# Substitutions in an antibody against a nucleotidyltransferase domain

The target is a bacterial nucleotidyltransferase domain-containing protein.

Target sequence: MDQAAAINLARQYKSCVQRLIEDAELIMFGSFAKGSFTDDSDIDIAIIVAEMQGDYFDIVPKLWELRGEIDSRIEPVMIEKNFDPSGFLAEVERTGIRI

Starting antibody Fv, numbered sequentially along each chain: VH: QVQLQQSGPELVKPGASVKISCKASGYTFTIYAMNWVKQRPGQGLEWIGRIYPNNGDTNYSEKFKGKATLTADKSSSTAYMHLSSLTSVDSAVYFCARPKGAYPPGDPLDYWGQGTSVTVSS VL: DILLTQSPAILSVSPGERVSLSCRASQSVSSFLHWYQQRTNGSPRPLIKYASYLASGIPSRFSGSGSGTDFTLNINSVESEDIADYFCQQSYSSPLTFGAGTKLELK

Backbone model:
Amino acid sequence: MDQAAAINLARQYKSCVQRLIEDAELIMFGSFAKGSFTDDSDIDIAIIVAEMQGDYFDIVPKLWELRGEIDSRIEPVMIEKNFDPSGFLAEVERTGIRI
Amino acid sequence: QVQLQQSGPELVKPGASVKISCKASGYTFTIYAMNWVKQRPGQGLEWIGRIYPNNGDTNYSEKFKGKATLTADKSSSTAYMHLSSLTSVDSAVYFCARPKGAYPPGDPLDYWGQGTSVTVSS
Amino acid sequence: DILLTQSPAILSVSPGERVSLSCRASQSVSSFLHWYQQRTNGSPRPLIKYASYLASGIPSRFSGSGSGTDFTLNINSVESEDIADYFCQQSYSSPLTFGAGTKLELK
Repeated sequence: MDQAAAINLARQYKSCVQRLIEDAELIMFGSFAKGSFTDDSDIDIAIIVAEMQGDYFDIVPKLWELRGEIDSRIEPVMIEKNFDPSGFLAEVERTGIRI
Repeated sequence: QVQLQQSGPELVKPGASVKISCKASGYTFTIYAMNWVKQRPGQGLEWIGRIYPNNGDTNYSEKFKGKATLTADKSSSTAYMHLSSLTSVDSAVYFCARPKGAYPPGDPLDYWGQGTSVTVSS
Repeated sequence: DILLTQSPAILSVSPGERVSLSCRASQSVSSFLHWYQQRTNGSPRPLIKYASYLASGIPSRFSGSGSGTDFTLNINSVESEDIADYFCQQSYSSPLTFGAGTKLELK
């Protein structure tokens, strides 16, 4: 699987996620975004939300469940837009591929 | 590819200290927590704590407060764990490990170092 | 601290057998329960994430189930390469905690 195929899968995943979190923004990061992927690589997807609505511990399992509609290589990472003390969101925005 | 390369084995006397290193490569070191985990022979794994290298923030398991001190050097992409006042119960293999995400810290630990053996001998 | 109790401590099996490994949490961890495999002299590696989702590169003979307090790792046909220690870990509450492990060995 190449980067273009991974982007296509990420777009399909975005449609599923937006049924759960209407305003979610998605950025593909990691090896598929960098072009350093292998056959065992995850499709790493940052899911950016304005504020954590509802319970984080309920939402994240649902994000993992939604990958089953698309591709089992998808690994979601949830990020709150206004809480980025490590700079992870800033780095993902700078280096990732917006979906 | 993500790699975590730990320093070599340590043989030390009771009461001494040791500093274990974990050099990271293949990713942006500063934006992910580095976790530390202890494993004694025949016993499970114990989470020691984590450090966020960007700002130096740490979280420690209560058991390891006063025993372990976590630091990071951004310029060398290296995390460190200092263990003080060593006794026989500190003899273990120590791992550094990194999750996939940064905040909130609910992700499992995807990437592990090879482990550093510490032996405290009388 | 959330205690994770794994059973059995040691499981002896023949190749091709189906096995089930148990992990019980002292309080609910929702689906924030992960499984790791550790071969002799190796580092732990992710096996199952969030109770039931295979990590990349893990064979489909592995599966996980459960939510809340009771979790199961299944291997539907054990192969010799599956001989290892298996650990569960919760990430619901700080501090992160692990089970004591199940050692899987051949008869």

All structures here, and all judgments of whether binding rises, falls or holds, are computed rather than measured.

## Variant 1

Heavy-chain Tyr32 rests against target Phe88, while heavy-chain Pro105 makes no lasting contact. What consequence does Y32N/P105N have for binding?

Result: Predicted binding becomes stronger, and this variant becomes the parent sequence. Asn32 only grazes target Phe88, and Asn105 target Tyr56. The benefit may be indirect, as heavy-chain Tyr103 replaces its neighbor Pro104 against target Tyr56 and hydrogen-bonds to the target's Glu80 backbone.

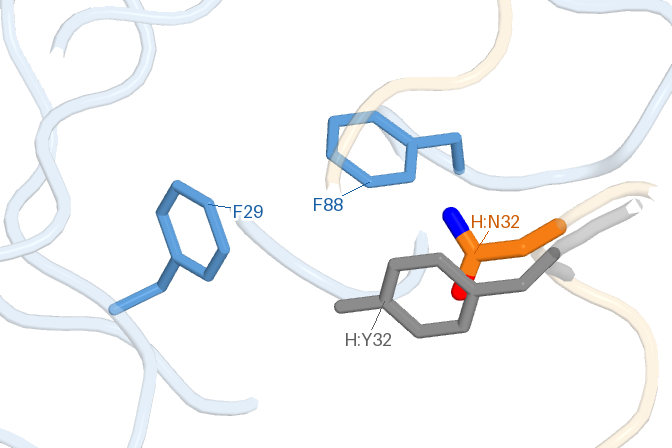
Heavy-chain Y32N near target Phe29 and Phe88, with the old side chain gray, the new one orange and target residues blue. Dashes in these pictures mark polar contacts in a single prediction; a bond that most other predictions lack is treated as absent in the text.

## Variant 2

Heavy-chain Tyr27 brushes target Lys34, and light-chain Phe32 nestles among target Tyr56, Phe57, Val60 and Pro61. After heavy-chain Y27W/light-chain F32L, does the antibody attach better?

Result: No, it is predicted to attach far less well, so the parent sequence stays. Trp27 reaches target Phe29 and Phe88, but Leu32 keeps only Phe57. Uncovering that hydrophobic patch probably contributes, as may the loss of hydrogen bonds to the target backbone at Glu65 and Glu80.

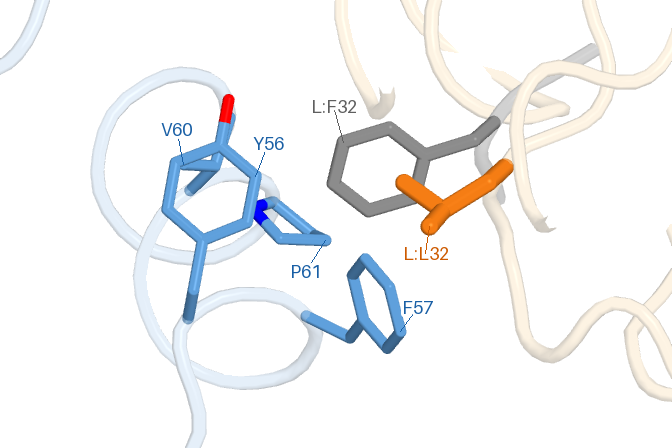
Light-chain F32L beside target Tyr56, Phe57, Val60 and Pro61.

## Variant 3

Heavy-chain Gly101 scarcely reaches target Val77 and Phe88, and light-chain Ser30 hydrogen-bonds to the target's Phe57 backbone. Is heavy-chain G101S/light-chain S30K predicted to bind more strongly?

Result: Yes, modelled binding is stronger, and both substitutions are kept. Ser101 fits against target Val77 and Phe88, while Lys30 lies along target Phe57 and forms salt bridges with Asp55 and Asp58. Closer packing, complementary charge or both could explain the gain.

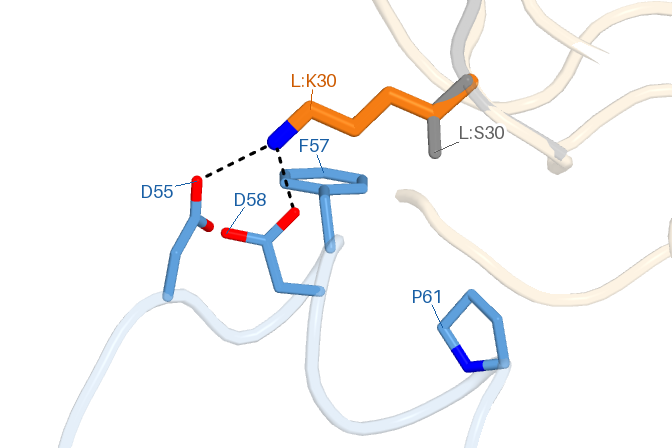
Light-chain S30K with target Asp55, Phe57, Asp58 and Pro61.

## Variant 4

Light-chain Ser31 touches target Pro61, and light-chain Tyr50 covers target Val60 and Trp64. What is S31G/Y50N likely to do to binding?

Result: It is expected to diminish it, and the parent sequence stands. Gly31 loses hold of the target, and Asn50 retains only Trp64. The smaller residues presumably cover this nonpolar surface less well.

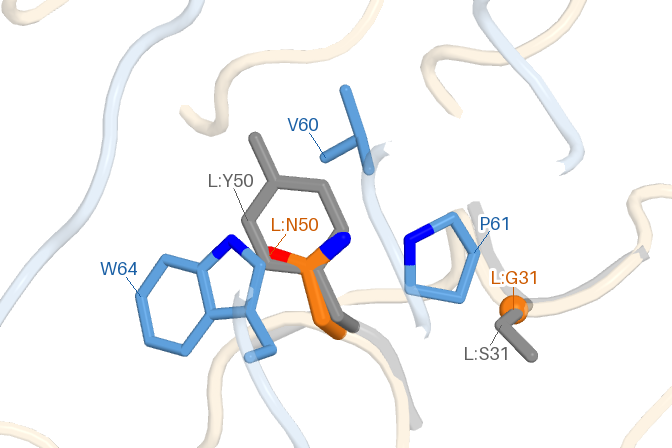
Light-chain S31G/Y50N with target Val60, Pro61 and Trp64.

## Variant 5

Heavy-chain Asp110 sits near the like charges of target Asp42 and Glu75, and the backbone of light-chain Leu54 hydrogen-bonds to target Arg67. What follows for binding from heavy-chain D110F/light-chain L54D?

Result: Computed binding becomes much weaker, and neither substitution is kept. Phe110 finds no stable partner, Asp54 loses the hydrogen bond, and heavy-chain Lys100 loses packing against target Phe29 and Asp44. These losses may outweigh any relief from repulsion.

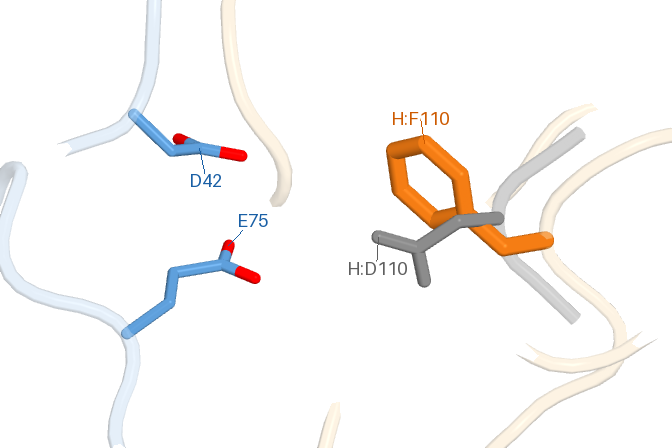
Heavy-chain D110F near target Asp42 and Glu75.

## Variant 6

Heavy-chain Ala102 touches target Phe88, and light-chain Leu54 has its backbone bond to target Arg67. Does heavy-chain A102S/light-chain L54E make the antibody attach better?

Result: No, predicted attachment is about as before, and the parent sequence stays. Both new residues preserve those contacts, which may explain the tolerance, although contacts with target Glu80 and Gly87 are lost elsewhere.

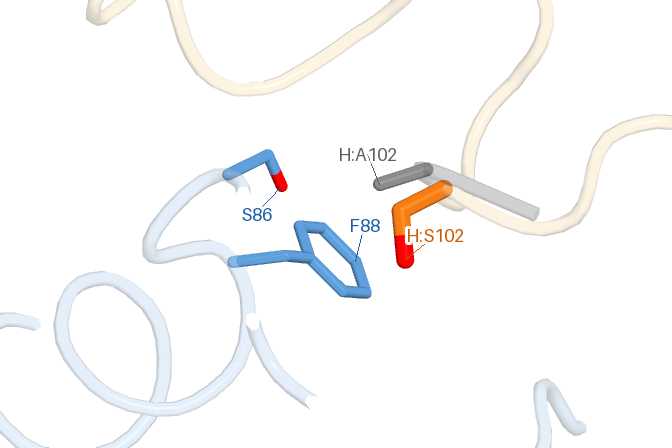
Heavy-chain A102S beside target Ser86 and Phe88.

## Variant 7

Heavy-chain Ile31 meets target Gly87, Phe88 and Glu91, and its backbone bonds to Ser86. Light-chain Tyr53 lies across target Trp64, Glu65 and Arg67, hydrogen-bonding to the Glu65 backbone. Is heavy-chain I31Y/light-chain Y53D predicted to bind more strongly?

Result: No, modelled binding is far weaker, and the variant is dropped. No reliable bound structure emerges, so contacts cannot explain the loss. Trading an aromatic ring for a negative charge near target Glu65 is one plausible cost.

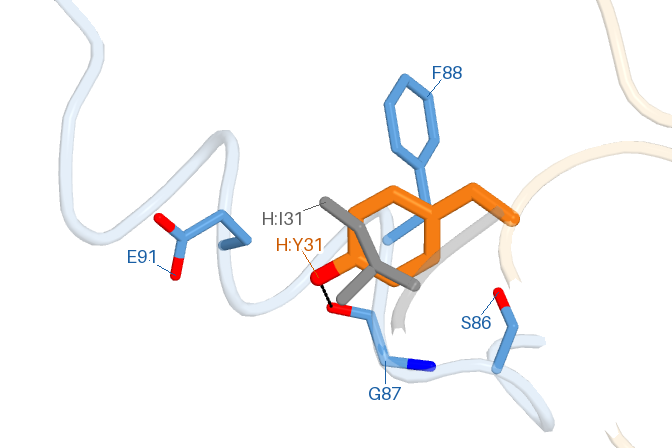
Heavy-chain I31Y with target Ser86, Gly87, Phe88 and Glu91.

## Variant 8

Heavy-chain Ile31 sits against target Gly87, Phe88 and Glu91, while light-chain Ala55 skims target Glu75. What is heavy-chain I31Q/light-chain A55L likely to do?

Result: Predicted binding falls sharply, and the parent sequence stands. Gln31 keeps most contacts but loses target Gly87. Leu55 reaches target Trp64, while light-chain Lys49 loses packing against target Glu75. These modest shifts do not readily explain so large a drop.

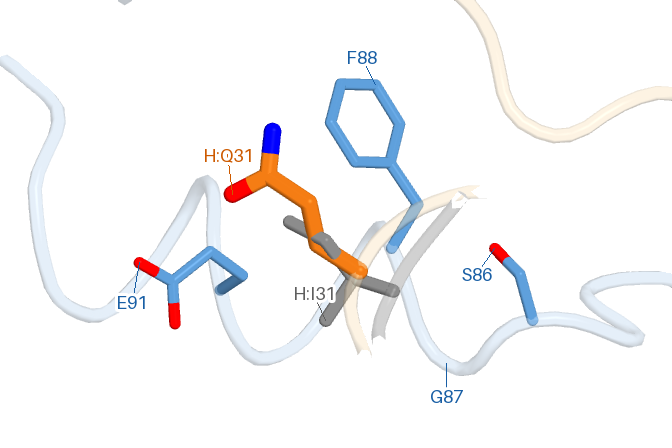
Heavy-chain I31Q with target Ser86, Gly87, Phe88 and Glu91.

## Variant 9

Heavy-chain Tyr27 now makes no persistent contact, and heavy-chain Asp110 lies near target Asp42 and Glu75. What consequence does Y27F/D110Q have?

Result: Computed binding becomes weaker, and the pair is discarded. Neither new residue engages the target, and heavy-chain Lys100 loses target Phe29 and Val77. Asp110 may help position that lysine, though no variant isolates its role.

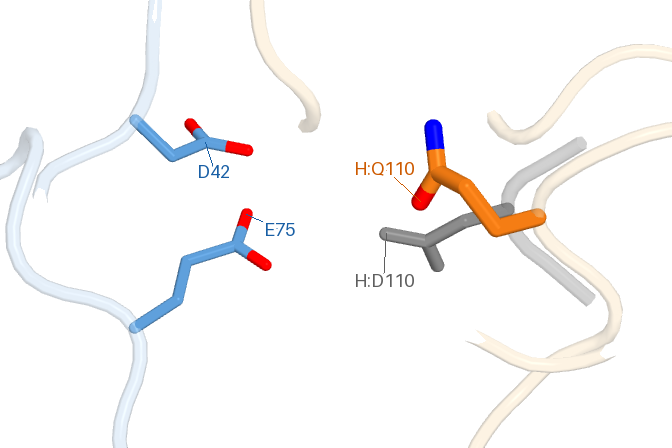
Heavy-chain D110Q near target Asp42 and Glu75.

## Variant 10

Heavy-chain Tyr103 contacts target Tyr56 and Ile79 and bonds to the Glu80 backbone, while light-chain Ser56 hydrogen-bonds to target Asp42. After heavy-chain Y103F/light-chain S56R, is attachment better?

Result: No, it is predicted to be poorer, so the parent sequence stays. Phe103 touches target Met52 and Tyr56 without the hydrogen bond. Arg56 contacts target Asp40, Asp42 and Arg73 and bonds to the Asp39 backbone, but light-chain Leu54 releases target Arg67. The new contacts apparently do not repay those lost.

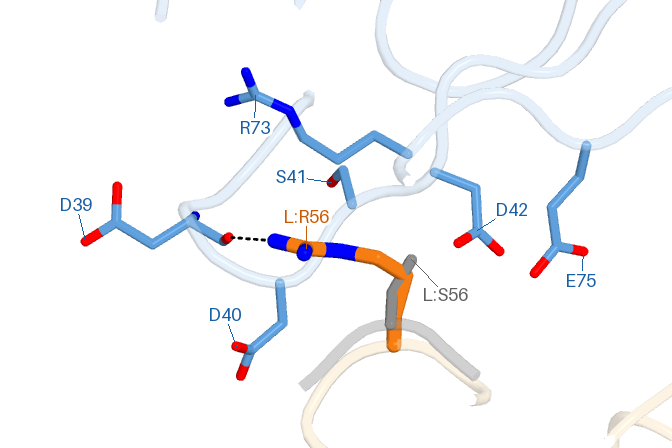
Light-chain S56R among target Asp39, Asp40, Asp42 and Arg73.

## Variant 11

Heavy-chain Ala102 meets target Phe88, and light-chain Phe32 spans target Tyr56, Phe57, Val60 and Pro61. Is heavy-chain A102F/light-chain F32P predicted to bind more strongly?

Result: No, modelled binding is comparable, and the pair is not adopted. Pro32 retains only target Phe57, whereas Phe102 spreads over target Phe83, Pro85 and Phe88. A gain on one hydrophobic patch may offset a loss on the other.

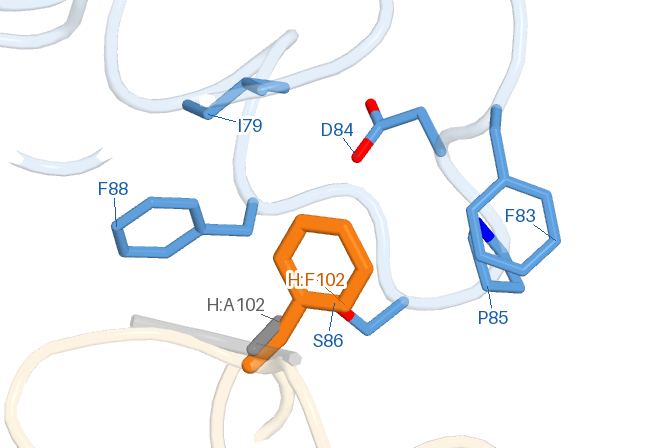
Heavy-chain A102F with target Phe83, Pro85 and Phe88.

## Variant 12

Heavy-chain Tyr103 engages target Tyr56, Ile79 and Glu80, and heavy-chain Asn105 now leans on target Phe57. What is Y103I/N105L likely to do?

Result: Little change in binding is expected, and the parent sequence stands. Ile103 keeps only target Tyr56. Leu105 holds target Phe57 and adds a hydrogen bond from its backbone to Tyr56, perhaps compensating.

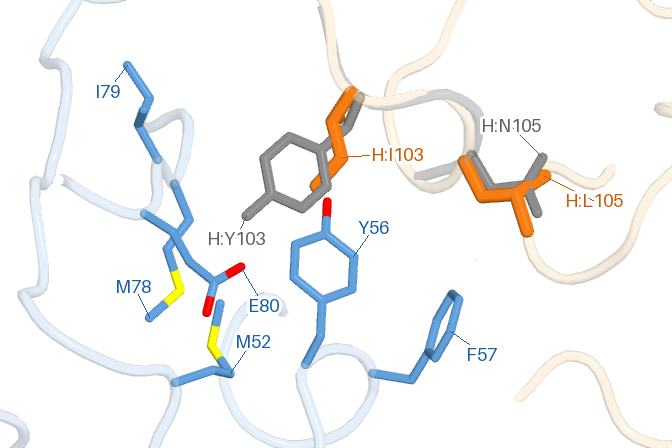
Heavy-chain Y103I/N105L with target Tyr56, Phe57, Ile79 and Glu80.

## Variant 13

Heavy-chain Asp107 grazes target Tyr56, and light-chain Tyr92 rests on target Phe57. How does heavy-chain D107Y/light-chain Y92T affect binding?

Result: Predicted binding becomes weaker, and neither substitution is kept. Thr92 still meets target Phe57. Tyr107 contacts target Tyr56 and Val77, hydrogen-bonding to Tyr56 and the Met78 backbone. However, heavy-chain Lys100 loses target Phe29 and Val77, suggesting that the new packing comes at the expense of the old.

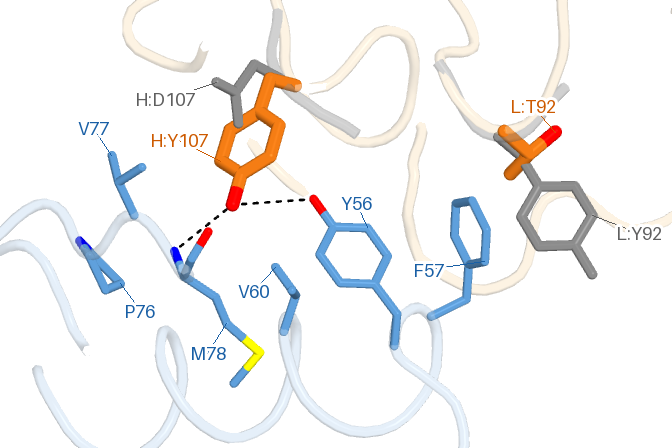
Heavy-chain D107Y/light-chain Y92T with target Tyr56, Phe57, Val77 and Met78.

## Variant 14

Heavy-chain Asp107 only brushes target Tyr56, and the light-chain Leu54 backbone bonds to target Arg67. Does heavy-chain D107V/light-chain L54W improve attachment?

Result: No, computed attachment is poorer, and the parent sequence stays. Both positions keep their contacts, but heavy-chain Lys100 again loses target Phe29 and Val77. Asp107 may support the shape of its loop, although the tryptophan could also be responsible.

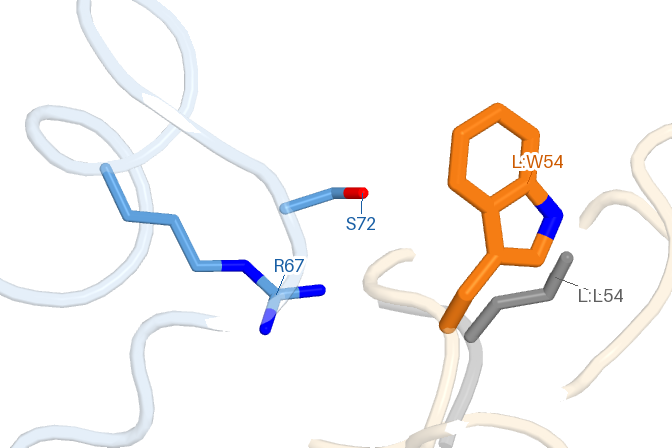
Light-chain L54W near target Arg67 and Ser72.

## Variant 15

Heavy-chain Tyr103 contacts target Tyr56, Ile79 and the Glu80 backbone, while light-chain Leu54 bonds to target Arg67. Is heavy-chain Y103Q/light-chain L54Q predicted to bind more strongly?

Result: Yes, modelled binding is stronger, and this becomes the parent sequence. Gln103 stays against target Tyr56 and hydrogen-bonds to the Met78 backbone, while Gln54 preserves the bond to target Arg67. A flexible amide may suit the target's strand at Met78, but either substitution could supply the gain.

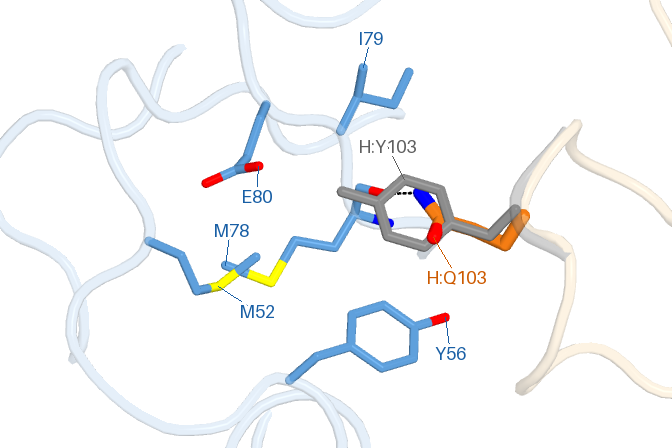
Heavy-chain Y103Q with target Tyr56, Met78, Ile79 and Glu80.

## Variant 16

Heavy-chain Ile31 engages target Ser86, Gly87, Phe88 and Glu91, and light-chain Phe32 covers target Tyr56, Phe57, Val60 and Pro61. What is heavy-chain I31Y/light-chain F32M likely to do?

Result: It is expected to diminish binding greatly, and is dropped. Tyr31 keeps its target partners, but Met32 retains only Phe57 and Pro61, and heavy-chain Ser101 loses target Val77 and Phe88. Crowding by tyrosine and thinner coverage by methionine may both contribute.

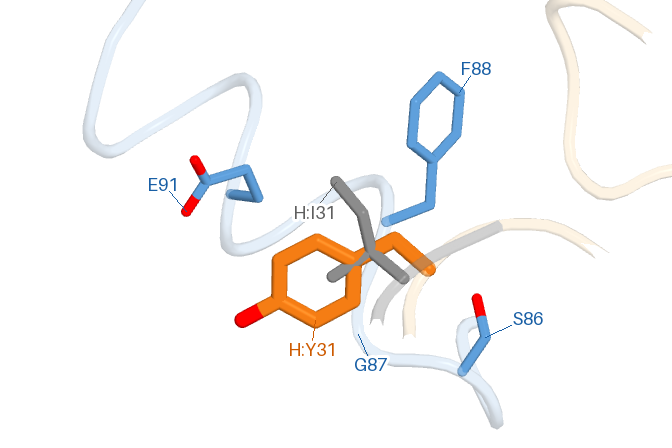
Heavy-chain I31Y beside target Ser86, Gly87, Phe88 and Glu91.

## What the target asks of a binder

The best design is variant 15, predicted to bind far better than the start. It carries heavy-chain Y32N/G101S/Y103Q/P105N and light-chain S30K/L54Q.

Final sequence: VH: QVQLQQSGPELVKPGASVKISCKASGYTFTINAMNWVKQRPGQGLEWIGRIYPNNGDTNYSEKFKGKATLTADKSSSTAYMHLSSLTSVDSAVYFCARPKSAQPNGDPLDYWGQGTSVTVSS VL: DILLTQSPAILSVSPGERVSLSCRASQSVKSFLHWYQQRTNGSPRPLIKYASYQASGIPSRFSGSGSGTDFTLNINSVESEDIADYFCQQSYSSPLTFGAGTKLELK

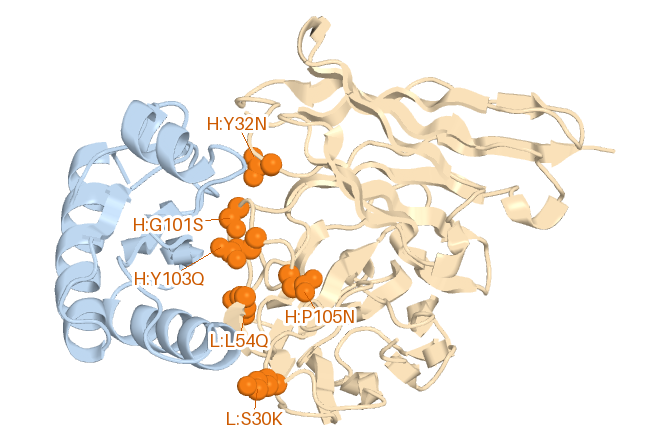
The final complex, with the target pale blue, the binder pale orange and side chains that differ from the start as orange spheres.

On the light chain, the predictions favor aromatic Phe32, Tyr50 and Tyr53 along the target's helical surface from Tyr56 to Arg67, and a positive Lys30 beside target Asp55 and Asp58. Position 54 accepts glutamine or glutamate, both of which preserve its backbone bond to target Arg67.

On the heavy chain, they favor hydrophobic Ile31 and small Ser101 against target Phe88, with Gln103 hydrogen-bonding to the target backbone. Lys100 supplies positive charge to target Asp42, Asp44 and Glu75.

Because substitutions come in pairs, these individual preferences remain inferences. The predictions discourage replacing heavy-chain Ile31, shrinking the light-chain aromatics without compensating contacts, and removing heavy-chain Asp107 or Asp110 merely because they look idle or repulsive.